Biochemist: The target is the N-terminal domain of a Lachnospiraceae resolvase: MEQKIFRMNNEQQVEGKETRVPKGQGVIFIKTRMSDNKIHDLVSEMKAVAEETNVDVVDVIVDEFASHDIDRDDISRLSEWMENSRVGIIFVKSITDITDDDEDLEKFIERAMYFDMIIVDFTNHVIIAPYVPEGDVE

The starting nanobody, numbered sequentially along its chain, is: QVQLVESGGGLVQPGGSLRLSCAASRSLDGGTVVGWYRQAPGKERESVASHLSDRFIFYADSVKGRFTISRDNAKNTVYLQMNSLKPEDTAVYYCTTFNIGTRRESWGQGTQVTVSS

Computed backbone of the complex, before any changes:
Amino acid sequence: MEQKIFRMNNEQQVEGKETRVPKGQGVIFIKTRMSDNKIHDLVSEMKAVAEETNVDVVDVIVDEFASHDIDRDDISRLSEWMENSRVGIIFVKSITDITDDDEDLEKFIERAMYFDMIIVDFTNHVIIAPYVPEGDVE
Amino acid sequence: QVQLVESGGGLVQPGGSLRLSCAASRSLDGGTVVGWYRQAPGKERESVASHLSDRFIFYADSVKGRFTISRDNAKNTVYLQMNSLKPEDTAVYYCTTFNIGTRRESWGQGTQVTVSS
């Protein structure tokens, strides 16, 4: 499994738009049927990384149901955080926890990039981020 | 506006070692991902190693066990220790940063590493 940092090209990102995303706030999303002890250990590890990176974890969503449908309740809860500009970082156990349908996953990631989300994938050690043009951080 | 300057590249025999350094023009905070990429002639640029935190470190399979990324925040410096070098490690190595808070990316100009007998 390849581990890397990569960025999605967001050609439609509007220059000069106001960022409504609170920098330094994040949400943890895990889909699992692990035991309560293992879930606790994983969440603790993810929170430790958030703390080391100055990210405030404002919700922990643990999806223990069998469905992988993109429209399930726990994904709707995650989407509300993202689409209402309440967080800037999404920590996942694996990006495939979102859905196992490749087309739906691609659409979810594209939407996350539109809302200026960073996605941190703990299984693959991958960070997915929107493309930001070089040279301007004012 | 972080400027990155790499040093430590050069010519080395197979099996040798080099330590690359990357000086940053300002403090790197805890939300800054630091990394090394490389590009060999005629090949696409590839990630070699990256560090978000001591709990979140990536190495390409081809360098695991031989290369170590580290950072010294007091010196604003990122290092890549490269041991047991092989001819296939020959490439230009780039230091990079990406801040997860600001979404800003910076790249150094690169340093050449050549592994040849």

Where does it sit?

Structural biologist: Its CDR2 lies against the target helix carrying Glu52 and the stretch from Val120 to Ile127, while CDR3 reaches target Arg7, Asp116 and Ile118. All structures and effects here are model predictions, untested by experiment.

Biochemist: What happens with I57Q/E105D?

Structural biologist: Predicted binding is stronger, so this candidate becomes the template. CDR2 position 57 stays peripheral. In CDR3, the shorter Asp105 loses the salt bridge to target Arg7 and only grazes Met8 and Val132. The pose shifts: binder Gly31 gains a backbone hydrogen bond with target Thr53, and binder Val33 and Leu52 settle against target Ile118 and Val120. That repositioning may explain the gain, but neither mutation is isolated.

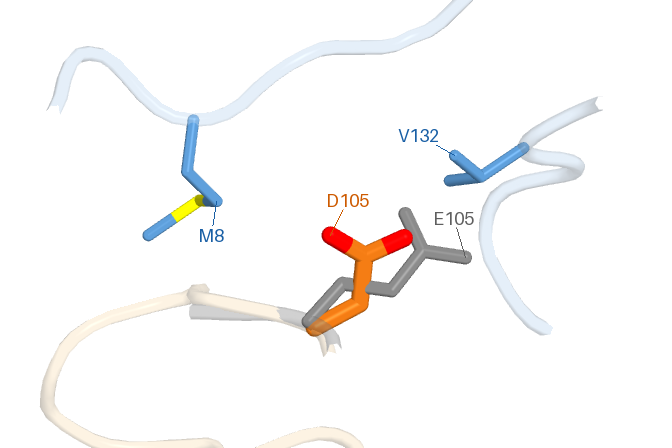
E105D near target Met8 and Val132, with the old binder overlaid on the new pose, the old side chain gray, the new one orange and target residues blue. Each close-up shows one of several predicted models, with close polar atoms joined by dashes; the text counts only contacts that most of the models share.

Biochemist: And G101L/R103Y, in CDR3?

Structural biologist: It underperforms the template in silico. Leu101, like the glycine, makes only glancing contacts. Tyr103 hydrogen-bonds to the backbone of target Asp116 and packs against Ile118 and Pro130, but gives up arginine's contacts with Met8 and Gly88. The pose moves, losing the template's hydrogen bond to target Thr53.

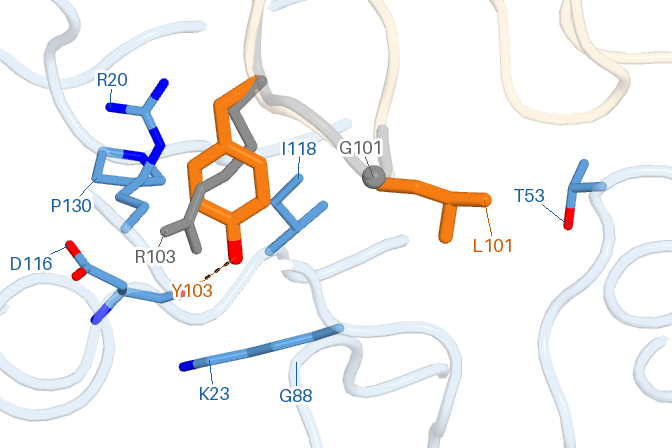
R103Y and G101L near target Lys23, Thr53, Asp116 and Ile118, with the old binder overlaid on the new pose.

Biochemist: What about F56L/G101S?

Structural biologist: Predicted affinity is far lower. Phe56 in CDR2 spans target Val49, Val120, Phe122, His125 and Ile127, whereas leucine keeps only Val49 and Phe122. Ser101 remains marginal, and the pose shifts. This largely hydrophobic patch probably needs the broad ring, though the mutations come together.

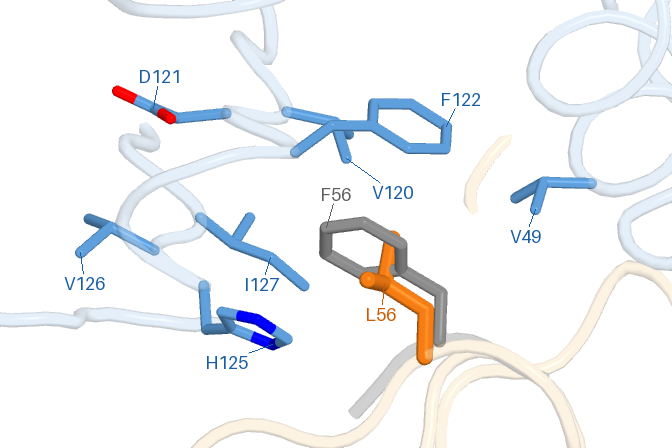
F56L among target Val49, Val120, Phe122, His125 and Ile127.

Biochemist: How does F98E fare?

Structural biologist: Computed binding goes down sharply, and no reliable pose emerges. Phe98 in CDR3 rests on target Ile118 and Pro130. Glutamate presumably removes that packing and brings a charge that is costly to bury on a nonpolar surface.

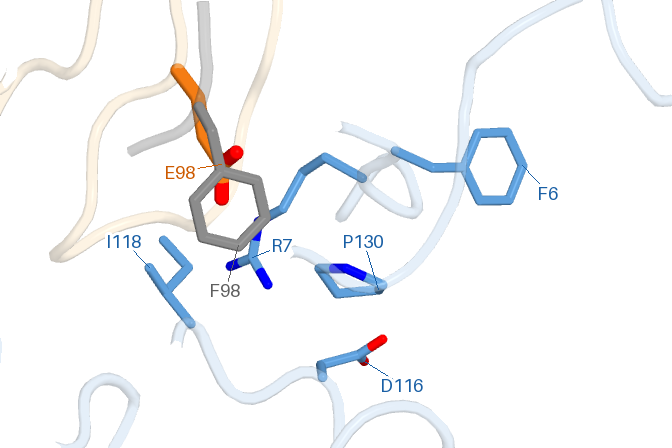
F98E with target Asp116, Ile118 and Pro130.

Biochemist: And D54S/R103H?

Structural biologist: It is inferior by the score. In CDR2, Ser54 hydrogen-bonds to target Glu52, which aspartate only brushed. His103 keeps target Gly88 and Asp116, loses Met8 and bonds to the Val87 backbone. Losing a positive charge beside that aspartate might matter, but the contacts don't settle it.

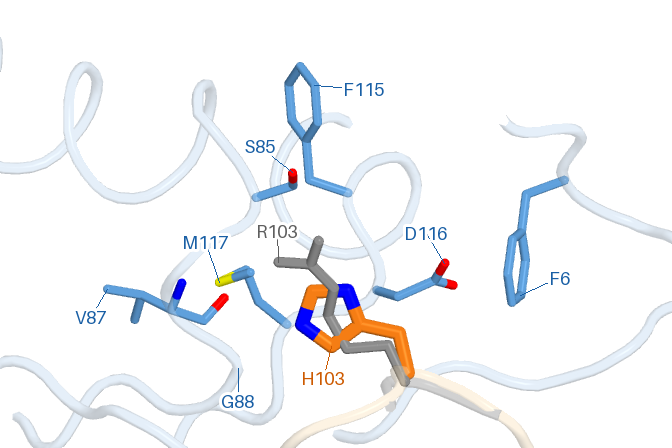
R103H near target Val87, Gly88 and Asp116.

Biochemist: What does G101L do alone?

Structural biologist: Predicted binding is essentially unchanged, so the template stays. Leucine skims target Lys23, Gly24, Thr53 and their neighbours without packing firmly. This points to R103Y as the liability in the earlier pair. The pose shifts here too, dropping the hydrogen bond to target Thr53, so that loss alone cannot explain a decline.

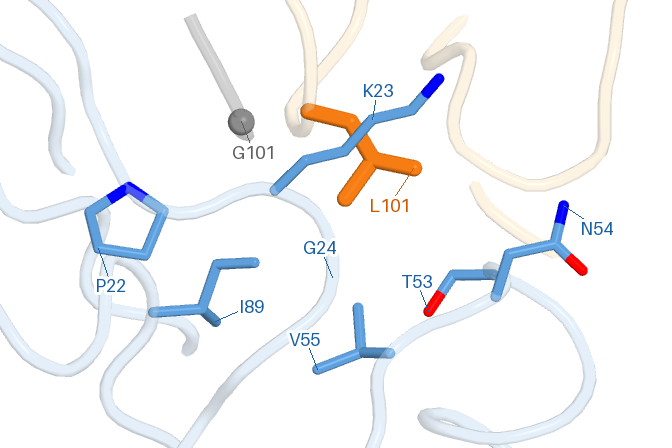
G101L near target Lys23, Gly24, Thr53 and Ile89.

Biochemist: What about V33G/S53D?

Structural biologist: Predicted binding is much weaker, and the model cannot place the nanobody with confidence. Glycine removes the CDR1 side chain that rested on target Ile118. In CDR2, Ser53 hydrogen-bonded to target Glu52, which would likely repel an aspartate. Either mutation could be responsible.

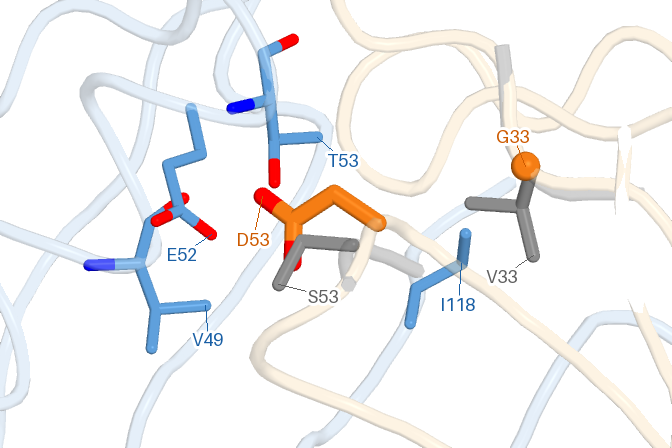
S53D and V33G near target Glu52 and Ile118, with the variant overlaid on the earlier design's pose.

Biochemist: And G30T, in CDR1?

Structural biologist: Computed binding goes down. Glycine lightly touches target Thr53 and Asn54, while threonine packs against Thr53 and the pose shifts. The added contact doesn't explain the loss; perhaps a side chain branched so close to the backbone suits this loop poorly.

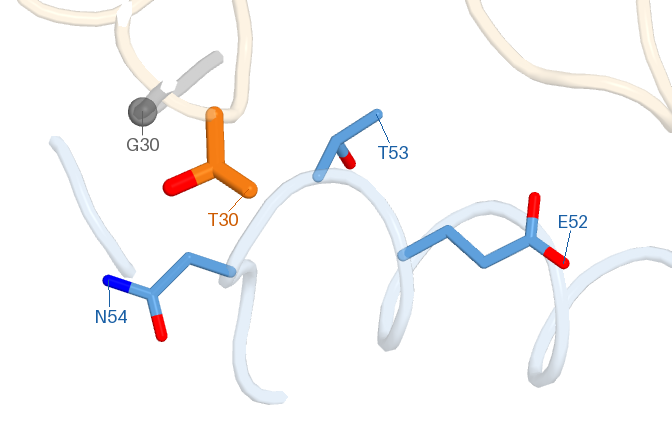
G30T near target Glu52, Thr53 and Asn54, with the old binder overlaid on the new pose.

Biochemist: How about D54E/F58Y, both in CDR2?

Structural biologist: The candidate is far inferior by the score. Glu54 still only brushes target Glu52, but Tyr58 leaves target Ile127 for Gln3. As the pose moves, binder Gly31, Val33 and Leu52 lose their contacts with target Thr53, Ile118 and Val120. The added hydroxyl may disfavor the nonpolar contact, though the longer acid could also contribute.

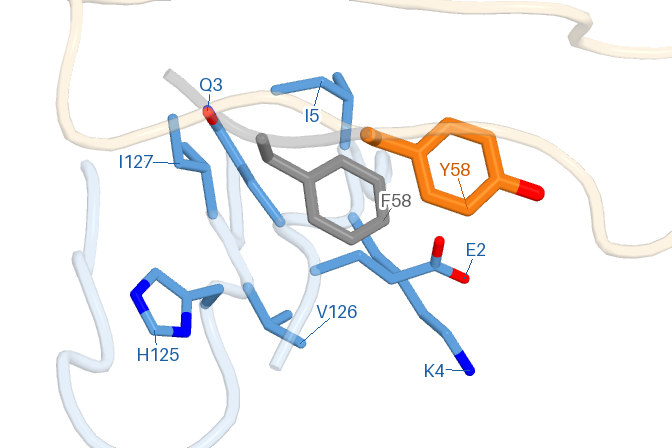
F58Y with target Gln3 and Ile127.

Biochemist: What comes of V33L/S53N?

Structural biologist: Predicted affinity is much lower. Leu33 meets target Ile5 and Ile127 instead of Ile118. Asn53 retains the hydrogen bond to target Glu52 but not serine's packing, and binder Arg55 loses its packing there too. The larger side chains seem to displace the nanobody, and a new salt bridge from binder Arg103 to target Asp116 doesn't compensate.

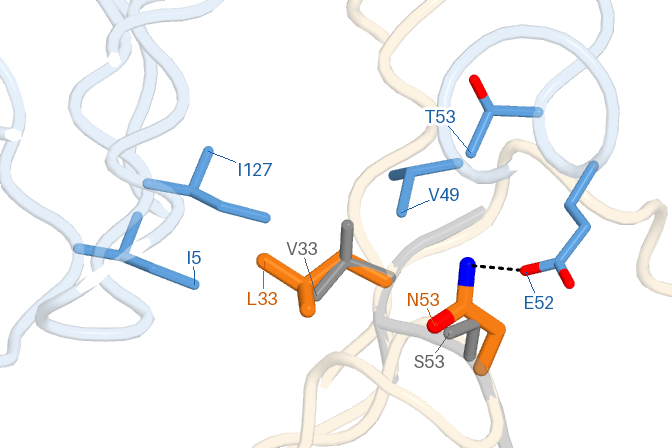
S53N and V33L near target Ile5, Glu52 and Ile127, with the old binder overlaid on the new pose.

Biochemist: And G31S/D105L?

Structural biologist: This candidate outperforms the template in silico and replaces it. Ser31 keeps the backbone hydrogen bond to target Thr53 and adds bonds to Asn54. Leu105 packs against target Pro130, Tyr131 and Val132, a nonpolar stretch that aspartate scarcely reached. Both look chemically well matched, so the credit can't be divided.

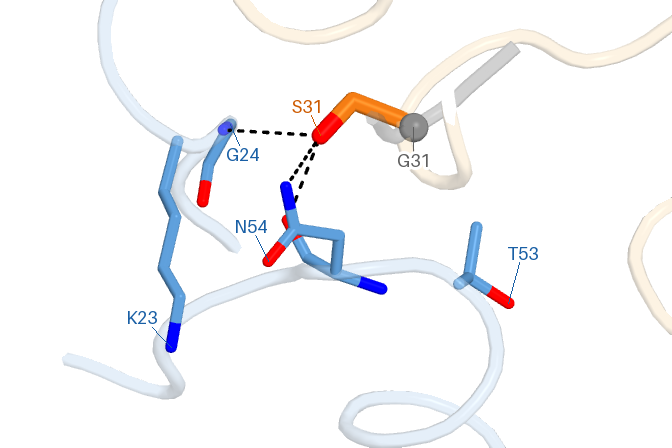
G31S beside target Thr53 and Asn54.

Biochemist: What about S31E/F58M?

Structural biologist: Predicted binding is weaker. Glu31 has no lasting target contact, forfeiting serine's hydrogen bonds to Thr53 and Asn54. Met58 covers target Val126 and Ile127, as phenylalanine did. That makes the glutamate the likelier cause, though it isn't isolated.

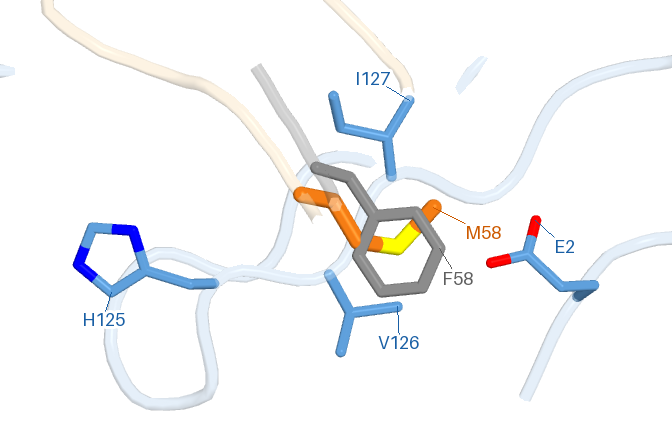
F58M against target Val126 and Ile127.

Biochemist: And S31T/S50H?

Structural biologist: Computed binding stays about level, and neither mutation is kept. Thr31 trades serine's hydrogen bonds for packing against target Asn54. In CDR2, His50 keeps target Ile127 and adds Ala129. Either those bonds are dispensable or the new packing offsets their loss.

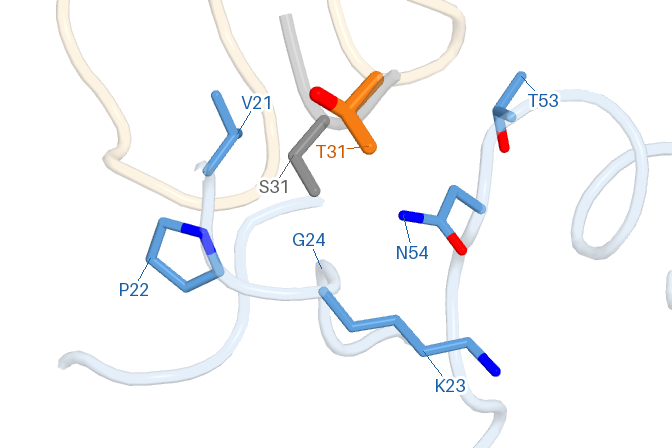
S31T beside target Thr53 and Asn54.

Biochemist: What does G30K do?

Structural biologist: Predicted affinity is higher, making this the new template. Lysine packs along target Glu52, Thr53 and Asn54, which glycine only skimmed. Unlike threonine, it is long and flexible, and its charge may suit the acidic helix end, although no salt bridge appears. Binder Ile100 also gains contact with target Ile118 as binder Val33 loses it.

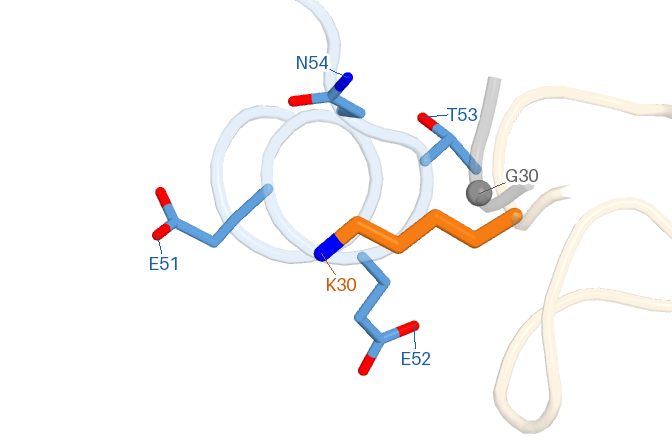
G30K near target Glu51, Glu52, Thr53 and Asn54.

Biochemist: And K30S/R103Q?

Structural biologist: It performs about the same in silico, so the template stands. Ser30 gives up lysine's packing, while Gln103 hydrogen-bonds to the backbones of target Val87, Phe115 and Asp116, where arginine bonded to Ser85 and Phe115. The effects may cancel, but a positive charge at binder position 103 seems not to be essential.

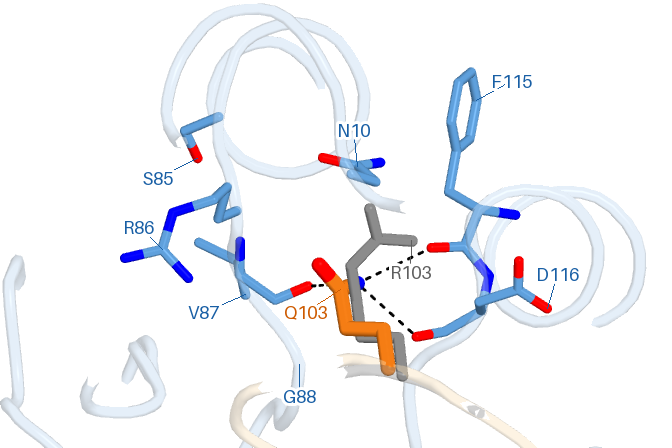
R103Q among target Arg86, Val87, Gly88, Phe115 and Asp116.

Biochemist: Which design is best overall?

Structural biologist: The one carrying G30K/G31S/I57Q/E105L, with a confidently modelled interface and predicted binding far stronger than at the start: QVQLVESGGGLVQPGGSLRLSCAASRSLDKSTVVGWYRQAPGKERESVASHLSDRFQFYADSVKGRFTISRDNAKNTVYLQMNSLKPEDTAVYYCTTFNIGTRRLSWGQGTQVTVSS

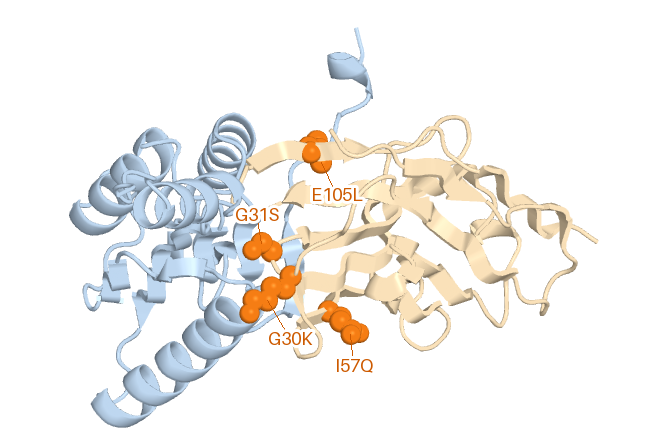
The final complex, with the target pale blue, the binder pale orange and side chains that differ from the start as orange spheres.

Biochemist: So what does this target want from a binder?

Structural biologist: The predictions favor a hydrophobic core with polar edges. Binder Phe56 and Leu52 cover the patch around target Val49 and Val120, Phe58 lies on target Val126 and Ile127, and Phe98 and Ile100 meet target Ile118. Binder Leu105 extends this cover to target Pro130 and Tyr131.

At the target's helix end, Glu52 to Asn54, they favor a long, flexible Lys30, small hydroxyl-bearing residues at binder positions 31 and 53, and Arg55 for its salt bridge to target Glu52. Binder position 103 appears to suit a flexible hydrogen-bond donor, arginine or perhaps glutamine, facing the target backbone.

They disfavor glutamate at binder position 98 and threonine at 30. On the less certain evidence of paired mutations, they also argue against a smaller side chain at 56, tyrosine at 58, rings at 103, acids at 31 or 53, and resizing Val33.